# Mutating a minibinder against a VRR-NUC domain protein

The target was a VRR-NUC domain-containing protein, possibly just one domain of it.

Target sequence: MTLEQKIQNDIMVAMARHGCTVFRSNAGTVQTKFGTVIKLAPKGWPDITGFRHSDGKIILIEVKNETGKLRKDQIKFQKFIENKPVLYGVCRSVEDAIGLIESN

Starting 82-residue binder: DEEEENEELNEYFEDFKEALASEDDDMAEKVVKFAKKFLKLMPKSVRKFLLKIYVENLKKAAKKNPHFKEVYKALKKLLKEQ

Backbone model:
Amino acid sequence: MTLEQKIQNDIMVAMARHGCTVFRSNAGTVQTKFGTVIKLAPKGWPDITGFRHSDGKIILIEVKNETGKLRKDQIKFQKFIENKPVLYGVCRSVEDAIGLIESN
Amino acid sequence: DEEEENEELNEYFEDFKEALASEDDDMAEKVVKFAKKFLKLMPKSVRKFLLKIYVENLKKAAKKNPHFKEVYKALKKLLKEQ
């Protein structure tokens, strides 16, 4: 398990324990048994998608390790949602994710 | 249990993706079945947001592949029902 995968797993658990329902959404690519490749979501869609129970606000979390940088498609996605009523964050720790849902 | 609800949501989402990978005559039926199960675990506003994204992003495949054309039509209908 990579460090980034571990951080993602820890965030998933933390969100469930802090009044959110979340799922792993970064698998935007589906390959069929005939080799067709399908994208469910735009490039750059975050690793974790869900909602906060208290107000139903959509949660979008991109997970990075300490040195990870956003790709071009992730920056484009960030711009796309900056004016939407969603909770978006780039999180490098459980503390970042908790801060996101508690500060906003 | 909120952890159990998250596990259930993630399981249904994986089932939804697996149905999309099947590319068989029952694909649209299976996709709608699992979409309903995972979307039911979330508020209507969240359901509509996600369905709009998925429908839009399946449009290309729908133009090229009759199995995905049926999926596209079925998910558009599901979106209208929300």

The target's site included a helix bearing Met12, Ala16 and Arg17, a strand from Cys20 to Arg24, a turn around Lys33, and hydrophobic residues such as Phe23, Leu40, Trp45, Phe51 and Ile58. All structures and binding outcomes were computed, not measured in the lab. Every mutation was in the binder, and each design was built from and compared with the reference, meaning the best design so far.

## 1. Glu5 to Leu, Asp24 to Glu

This variant was predicted to engage the target more strongly than the starting binder. In helix 1, Leu5 rested against target Thr21, which the glutamate had only grazed. In the following loop, the longer Glu24 formed a salt bridge with target Lys33, which the aspartate had scarcely reached. Either could have helped, and both were carried forward.

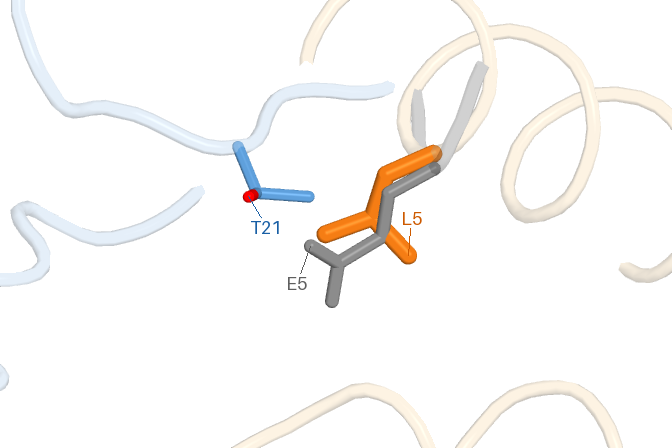
Glu5 to Leu beside target Thr21, with the old side chain gray, the new one orange and target residues blue. Only one of the repeated predictions is pictured each time, with dashes for its possible hydrogen bonds; the text follows the consensus of the predictions, so the two can differ.

## 2. Glu24 to Ala, Leu58 to Arg

This binder was a far weaker predicted hit than the reference. Ala24 gave up the salt bridge to target Lys33. In helix 3, Arg58 traded hydrophobic contact with target Leu40 for contact with Pro42 and a hydrogen bond to the Lys39 backbone, apparently too little compensation.

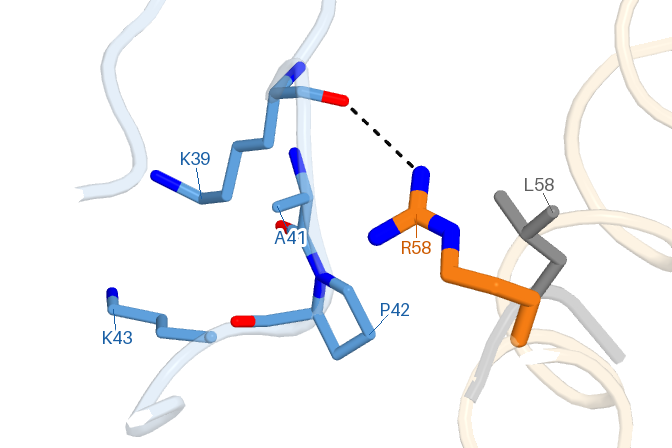
Leu58 to Arg near target Lys39 and Pro42, with the old binder laid onto the new pose.

## 3. Asp1 to Ser, Asn6 to Gln, Glu8 to Lys, Phe13 to Asn

These mutations produced tighter modelled binding. Gln6 kept the hydrogen bonds to the target's Met12 and Val22 backbone while also lying against Ala16 and Thr21. Asn13 exchanged contact with target Phe23 for hydrogen bonds to Asn26 and the Arg24 backbone, so amides appeared to suit this strand's exposed edge. Positions 1 and 8 had no lasting target contact before or after. All four mutations entered the reference.

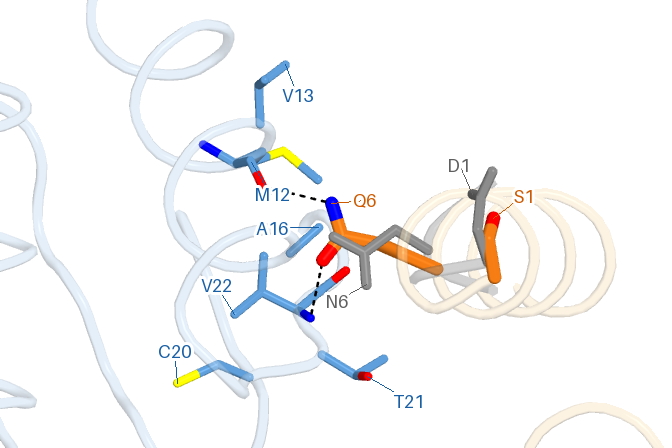
Asn6 to Gln and Asp1 to Ser, with target Met12, Ala16, Thr21 and Val22.

## 4. Leu9 to Met, Leu20 to Trp, Phe49 to Glu, Phe68 to Trp

Predicted affinity declined sharply, and the binder could not be placed reliably. The original residues had all made hydrophobic contacts with the target: Leu9 with Phe23, Leu20 with Ile38 and Leu40, Phe49 with Trp45 and Ile58, and Phe68 with Thr32, Thr36 and Ile38. Bulky tryptophans or a buried charge may have spoiled that fit.

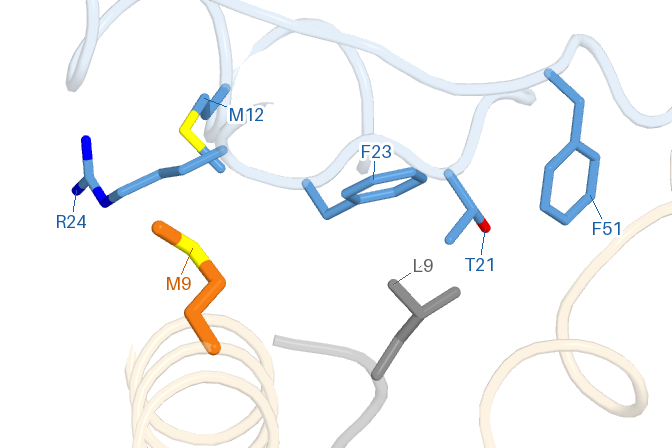
Leu9 to Met near target Phe23, with the variant laid onto the earlier pose.

## 5. Gln6 to Ile, Phe38 to Leu, Phe49 to Tyr, Phe68 to Leu

This set was predicted to weaken binding greatly. Ile6 has no amide and lost the hydrogen bonds to target Met12 and Val22, and binder Asn10 also let go of Val22. Leu38, in helix 2, no longer reached target Phe23. Tyr49 kept its partners, while Leu68 lost target Thr32.

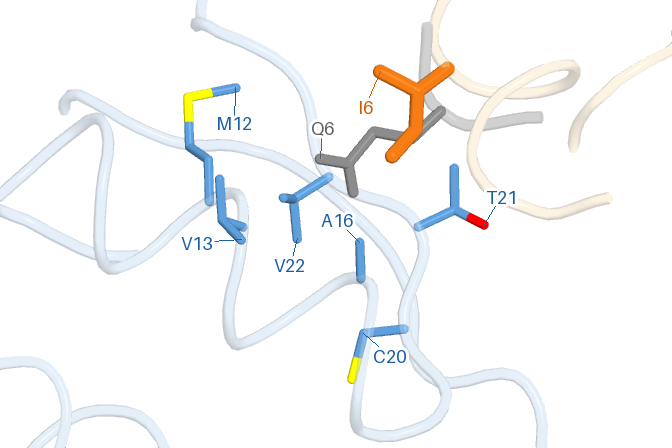
Gln6 to Ile near target Met12, Ala16 and Val22.

## 6. Glu2 to Tyr, Glu23 to Gln, Glu24 to Tyr, Tyr54 to Arg

This variant was expected to engage the target less strongly than the reference. Tyr2 settled against target Ala16, but Gln23 lost a hydrogen bond to target Thr36, and neutral Tyr24 touched Lys33 without a salt bridge. Arg54 lost the tyrosine's hydrogen bond to target Asn26 and most contact with Leu40.

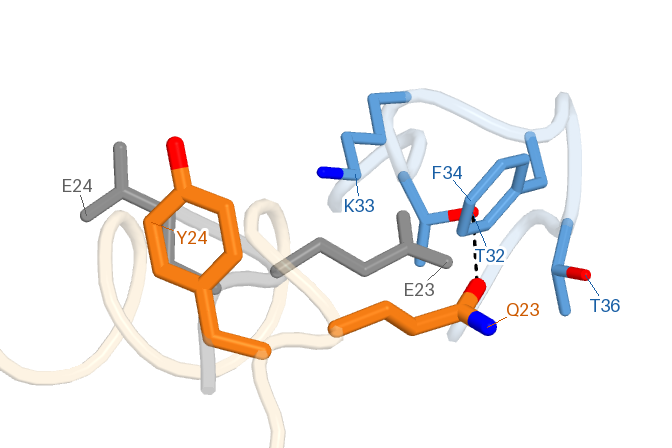
Glu23 to Gln and Glu24 to Tyr beside target Thr32, Lys33, Phe34 and Thr36.

## 7. Pro43 to Phe, Val46 to Trp, Phe49 to Val, Leu50 to His

The result was a far weaker predicted hit, with no dependable binding arrangement. The original residues, in and just before helix 3, had together covered target Phe23, Trp45, Phe51 and Ile58. Changing their sizes and adding a polar histidine probably broke the match to that hydrophobic surface.

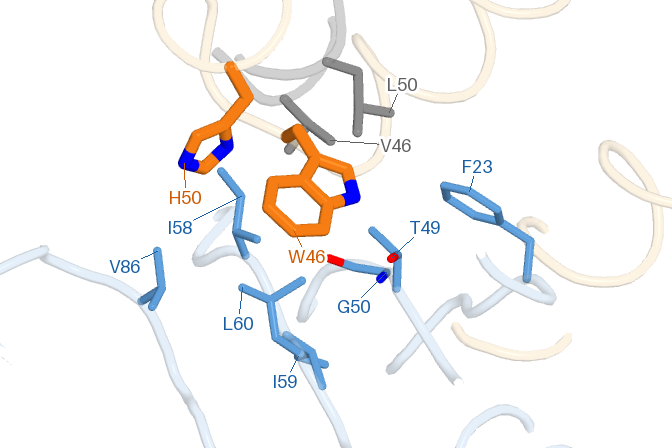
Val46 to Trp and Leu50 to His near target Phe23 and Ile58, with the variant laid onto the earlier pose.

## 8. Gln6 to Asn, Tyr12 to Lys, Lys17 to Leu, Val55 to Ile

These mutations gave looser modelled binding. The shorter Asn6 held target Val22 but lost Met12, although asparagine had reached both in design 1. Leu17 moved from target Asn26 toward Ala27, Gly28 and Val30, and binder Asn13 lost its hydrogen bonds. Positions 12 and 55 stayed clear of the target.

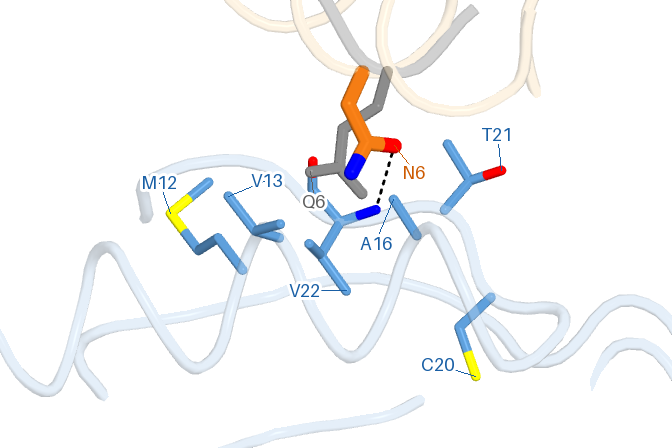
Gln6 to Asn near target Met12, Ala16 and Val22.

## 9. Leu9 to Asn, Asn13 to Lys

Predicted affinity fell steeply, and the complex had no trustworthy geometry. Polar Asn9 replaced a leucine that had covered target Phe23. Lys13 can donate hydrogen bonds but not accept them, so it was probably a poor substitute for the amide that had engaged target Arg24 and Asn26.

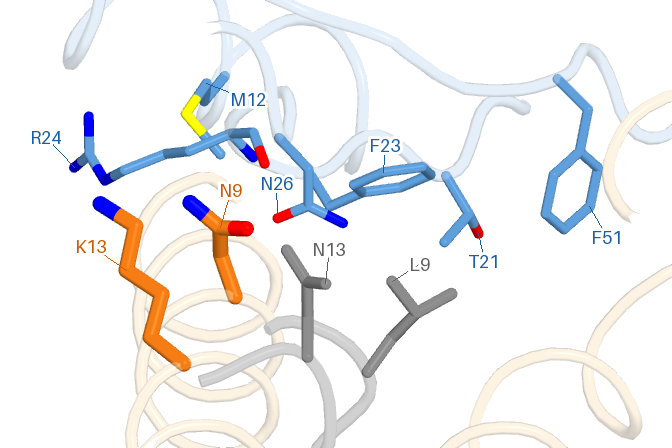
Leu9 to Asn and Asn13 to Lys near target Phe23, Arg24 and Asn26, with the variant laid onto the earlier pose.

## 10. Ser1 to Asp, Asn10 to Thr, Tyr54 to Met, Leu58 to Phe

The computation indicated much weaker binding, in a different pose. Asn10 had touched target Phe23 and hydrogen-bonded to the Val22 and Arg24 backbone, whereas Thr10 held nothing, suggesting that an anchor was lost. Met54 and Phe58 left target Leu40 for the area around Phe51 and Gly56. Position 1 remained free.

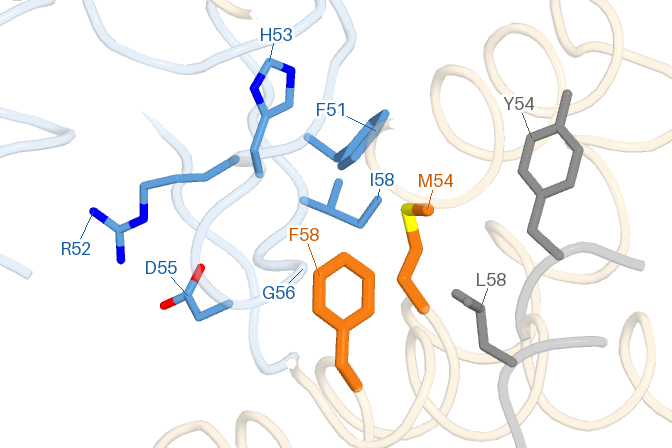
Tyr54 to Met and Leu58 to Phe near target Phe51 and Gly56, with the old binder laid onto the new pose.

## 11. Leu9 to Ile, Glu23 to Gln, Phe49 to Met, Leu50 to Tyr

This variant was predicted to engage the target far less strongly, and its pose shifted. Ile9 still touched target Phe23. The larger Tyr50 spread from target Phe23 onto Trp45 and Thr49, while Met49 left Trp45. That repacking may have displaced the binder, whose residue 23 lost its hydrogen bonds to target Thr32 and Thr36.

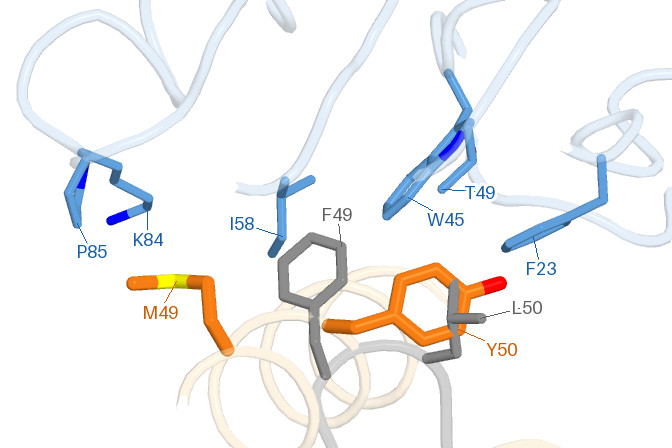
Leu50 to Tyr and Phe49 to Met among target Phe23, Trp45, Thr49 and Ile58.

## 12. Met42 to Gln, Leu58 to Phe

This binder was a much weaker predicted hit and had no convincing placement. Met42, in a loop, had lain against target Phe51, and Leu58 against target Leu40. A polar amide at the first spot or a rigid ring at the second may have fitted poorly.

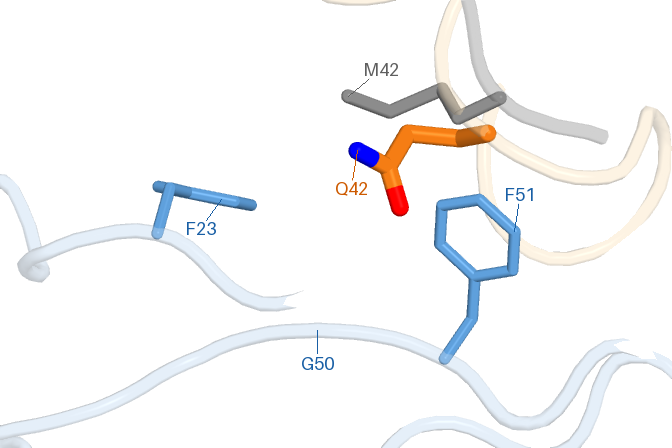
Met42 to Gln near target Phe23 and Phe51, with the variant laid onto the earlier pose.

## 13. Glu3 to Tyr, Glu24 to Trp, Leu41 to Ser, Asn57 to Tyr

These mutations produced looser modelled binding and another pose. Replacing the glutamates removed salt bridges to target Arg17 and Lys33, which may have helped orient the binder. Tyr57 met target Thr21 and Phe23 instead of Leu40 and Ala41. Position 41 remained marginal.

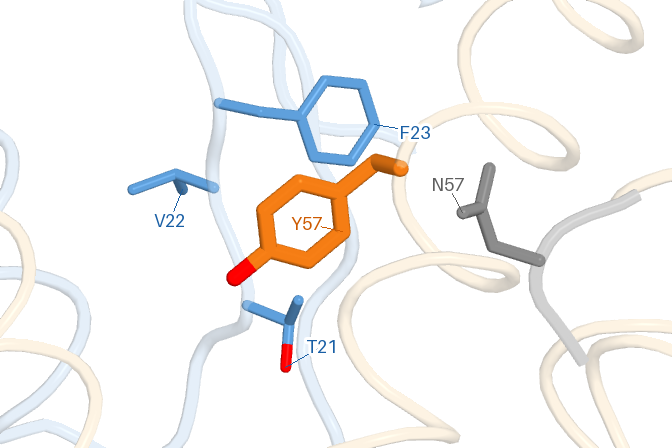
Asn57 to Tyr near target Thr21 and Phe23, with the old binder laid onto the new pose.

## 14. Asn10 to Ile, Leu20 to Phe

Expected affinity dropped heavily, and the binder docked differently. Ile10 could not reproduce the hydrogen bonds to the target strand, and Phe20 lost the leucine's contacts with target Ile38 and Leu40. As in design 10, removing the amide at position 10 accompanied a new pose.

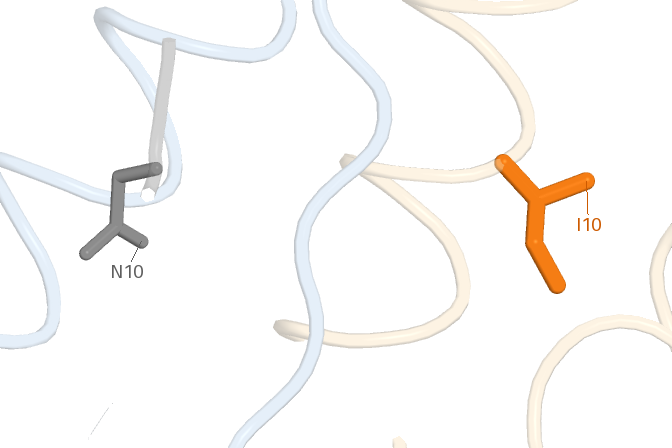
Asn10 to Ile, with the old binder laid onto the new pose and no target residue near enough to draw.

## 15. Gln6 to Thr, Leu41 to Tyr

This pair was predicted to weaken binding greatly. Thr6 only brushed target Ala16 and Val22, its hydroxyl apparently unable to reach the backbone that glutamine had bonded to. Tyr41, like the leucine before it, hardly met target Phe51, making position 6 the likelier cause.

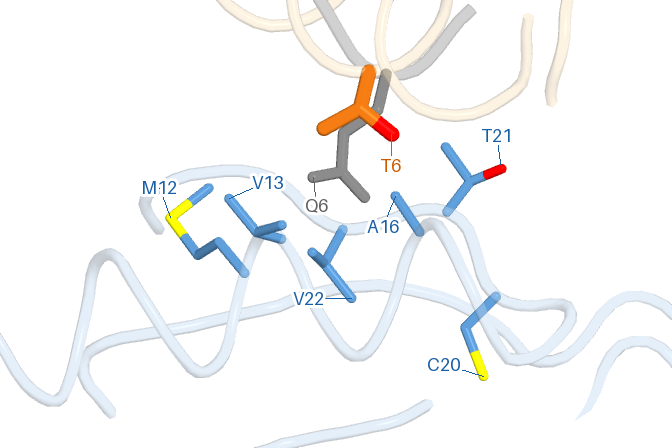
Gln6 to Thr near target Met12, Ala16 and Val22.

## 16. Glu2 to Arg, Ala21 to Pro

This variant was predicted to engage the target less strongly, in a changed pose. Ala21, near the end of helix 1, had made a backbone-to-backbone hydrogen bond with target Lys33. Proline lacks a backbone NH and distorts helices, which could explain that bond's disappearance. Arg2 lost the glutamate's faint contact with target Ala16 and Gly19.

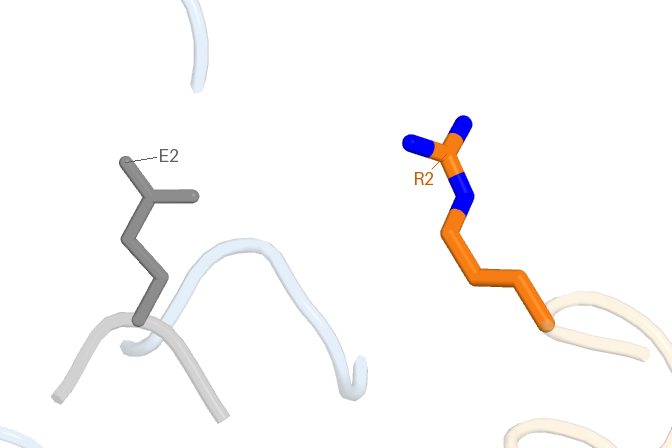
Glu2 to Arg, with the old binder laid onto the new pose and no target residue near enough to draw.

## 17. Glu2 to Gly, Phe38 to Met

This binder was a stronger predicted hit than the reference. Gly2 only skimmed target Ala16, and Met38 kept the phenylalanine's contact with target Phe23, so the direct contacts did not explain the gain. Elsewhere, binder Asn13 reached target Phe23, Phe16 reached target Ala27, and Glu14 took over from Tyr54 in hydrogen-bonding to target Asn26. Both mutations were carried forward.

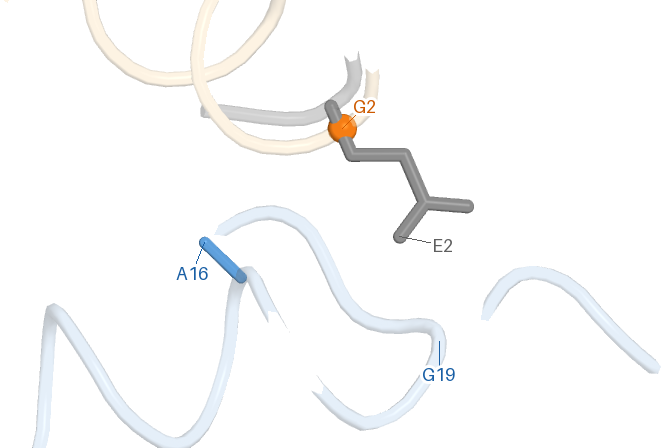
Glu2 to Gly near target Ala16 and Gly19.

## 18. Leu9 to Ala, Ala21 to Tyr

These mutations gave much looser modelled binding. The small Ala9 no longer reached target Phe23. Tyr21 touched target Val30 and Gln31 but lost the backbone bond to Lys33. Binder Gln6 and Asn10 each lost a hydrogen bond too, suggesting that helix 1 had been unseated.

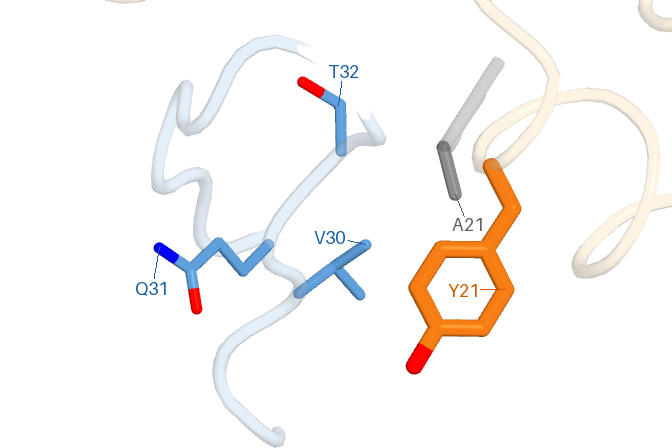
Ala21 to Tyr beside target Val30, Gln31 and Thr32.

## The best design

Design 17, which retained the mutations of designs 1 and 3, was the best overall. It had a confidently modelled interface and far better predicted binding than the start.

Final sequence: SGEELQEKLNEYNEDFKEALASEEDDMAEKVVKFAKKMLKLMPKSVRKFLLKIYVENLKKAAKKNPHFKEVYKALKKLLKEQ

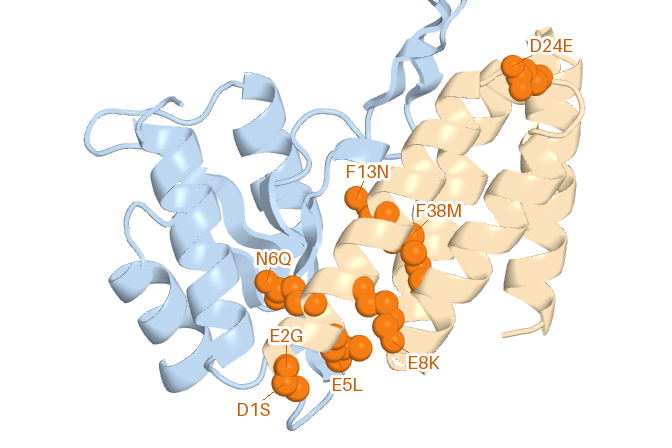
The final complex, with the target pale blue, the binder pale orange and side chains differing from the start as orange spheres.

## What this target wants

Because mutations always came in groups, preferences at single positions are inferences. The predictions favored amides along helix 1, with Gln6, Asn10 and Asn13 hydrogen-bonding to the target backbone at Met12, Val22 and Arg24. Designs with threonine or isoleucine at position 6 or 10 fared especially badly.

They also favored closely fitted hydrophobic side chains: binder Leu9, Met38 and Leu50 around target Phe23; Met42, Pro43, Val46 and Phe49 over target Phe51, Ile58 and Trp45; and Leu20, Tyr54 and Leu58 on target Leu40. At the edges, they favored binder Glu3 and Glu24 opposite target Arg17 and Lys33, Glu23 at target Thr32, and a small Ala21 with its backbone bonded to target Lys33.

The predictions argued against putting polar groups or extra bulk into the hydrophobic patches, shrinking Leu9, and trading hydrogen bonds or salt bridges for aromatic contact.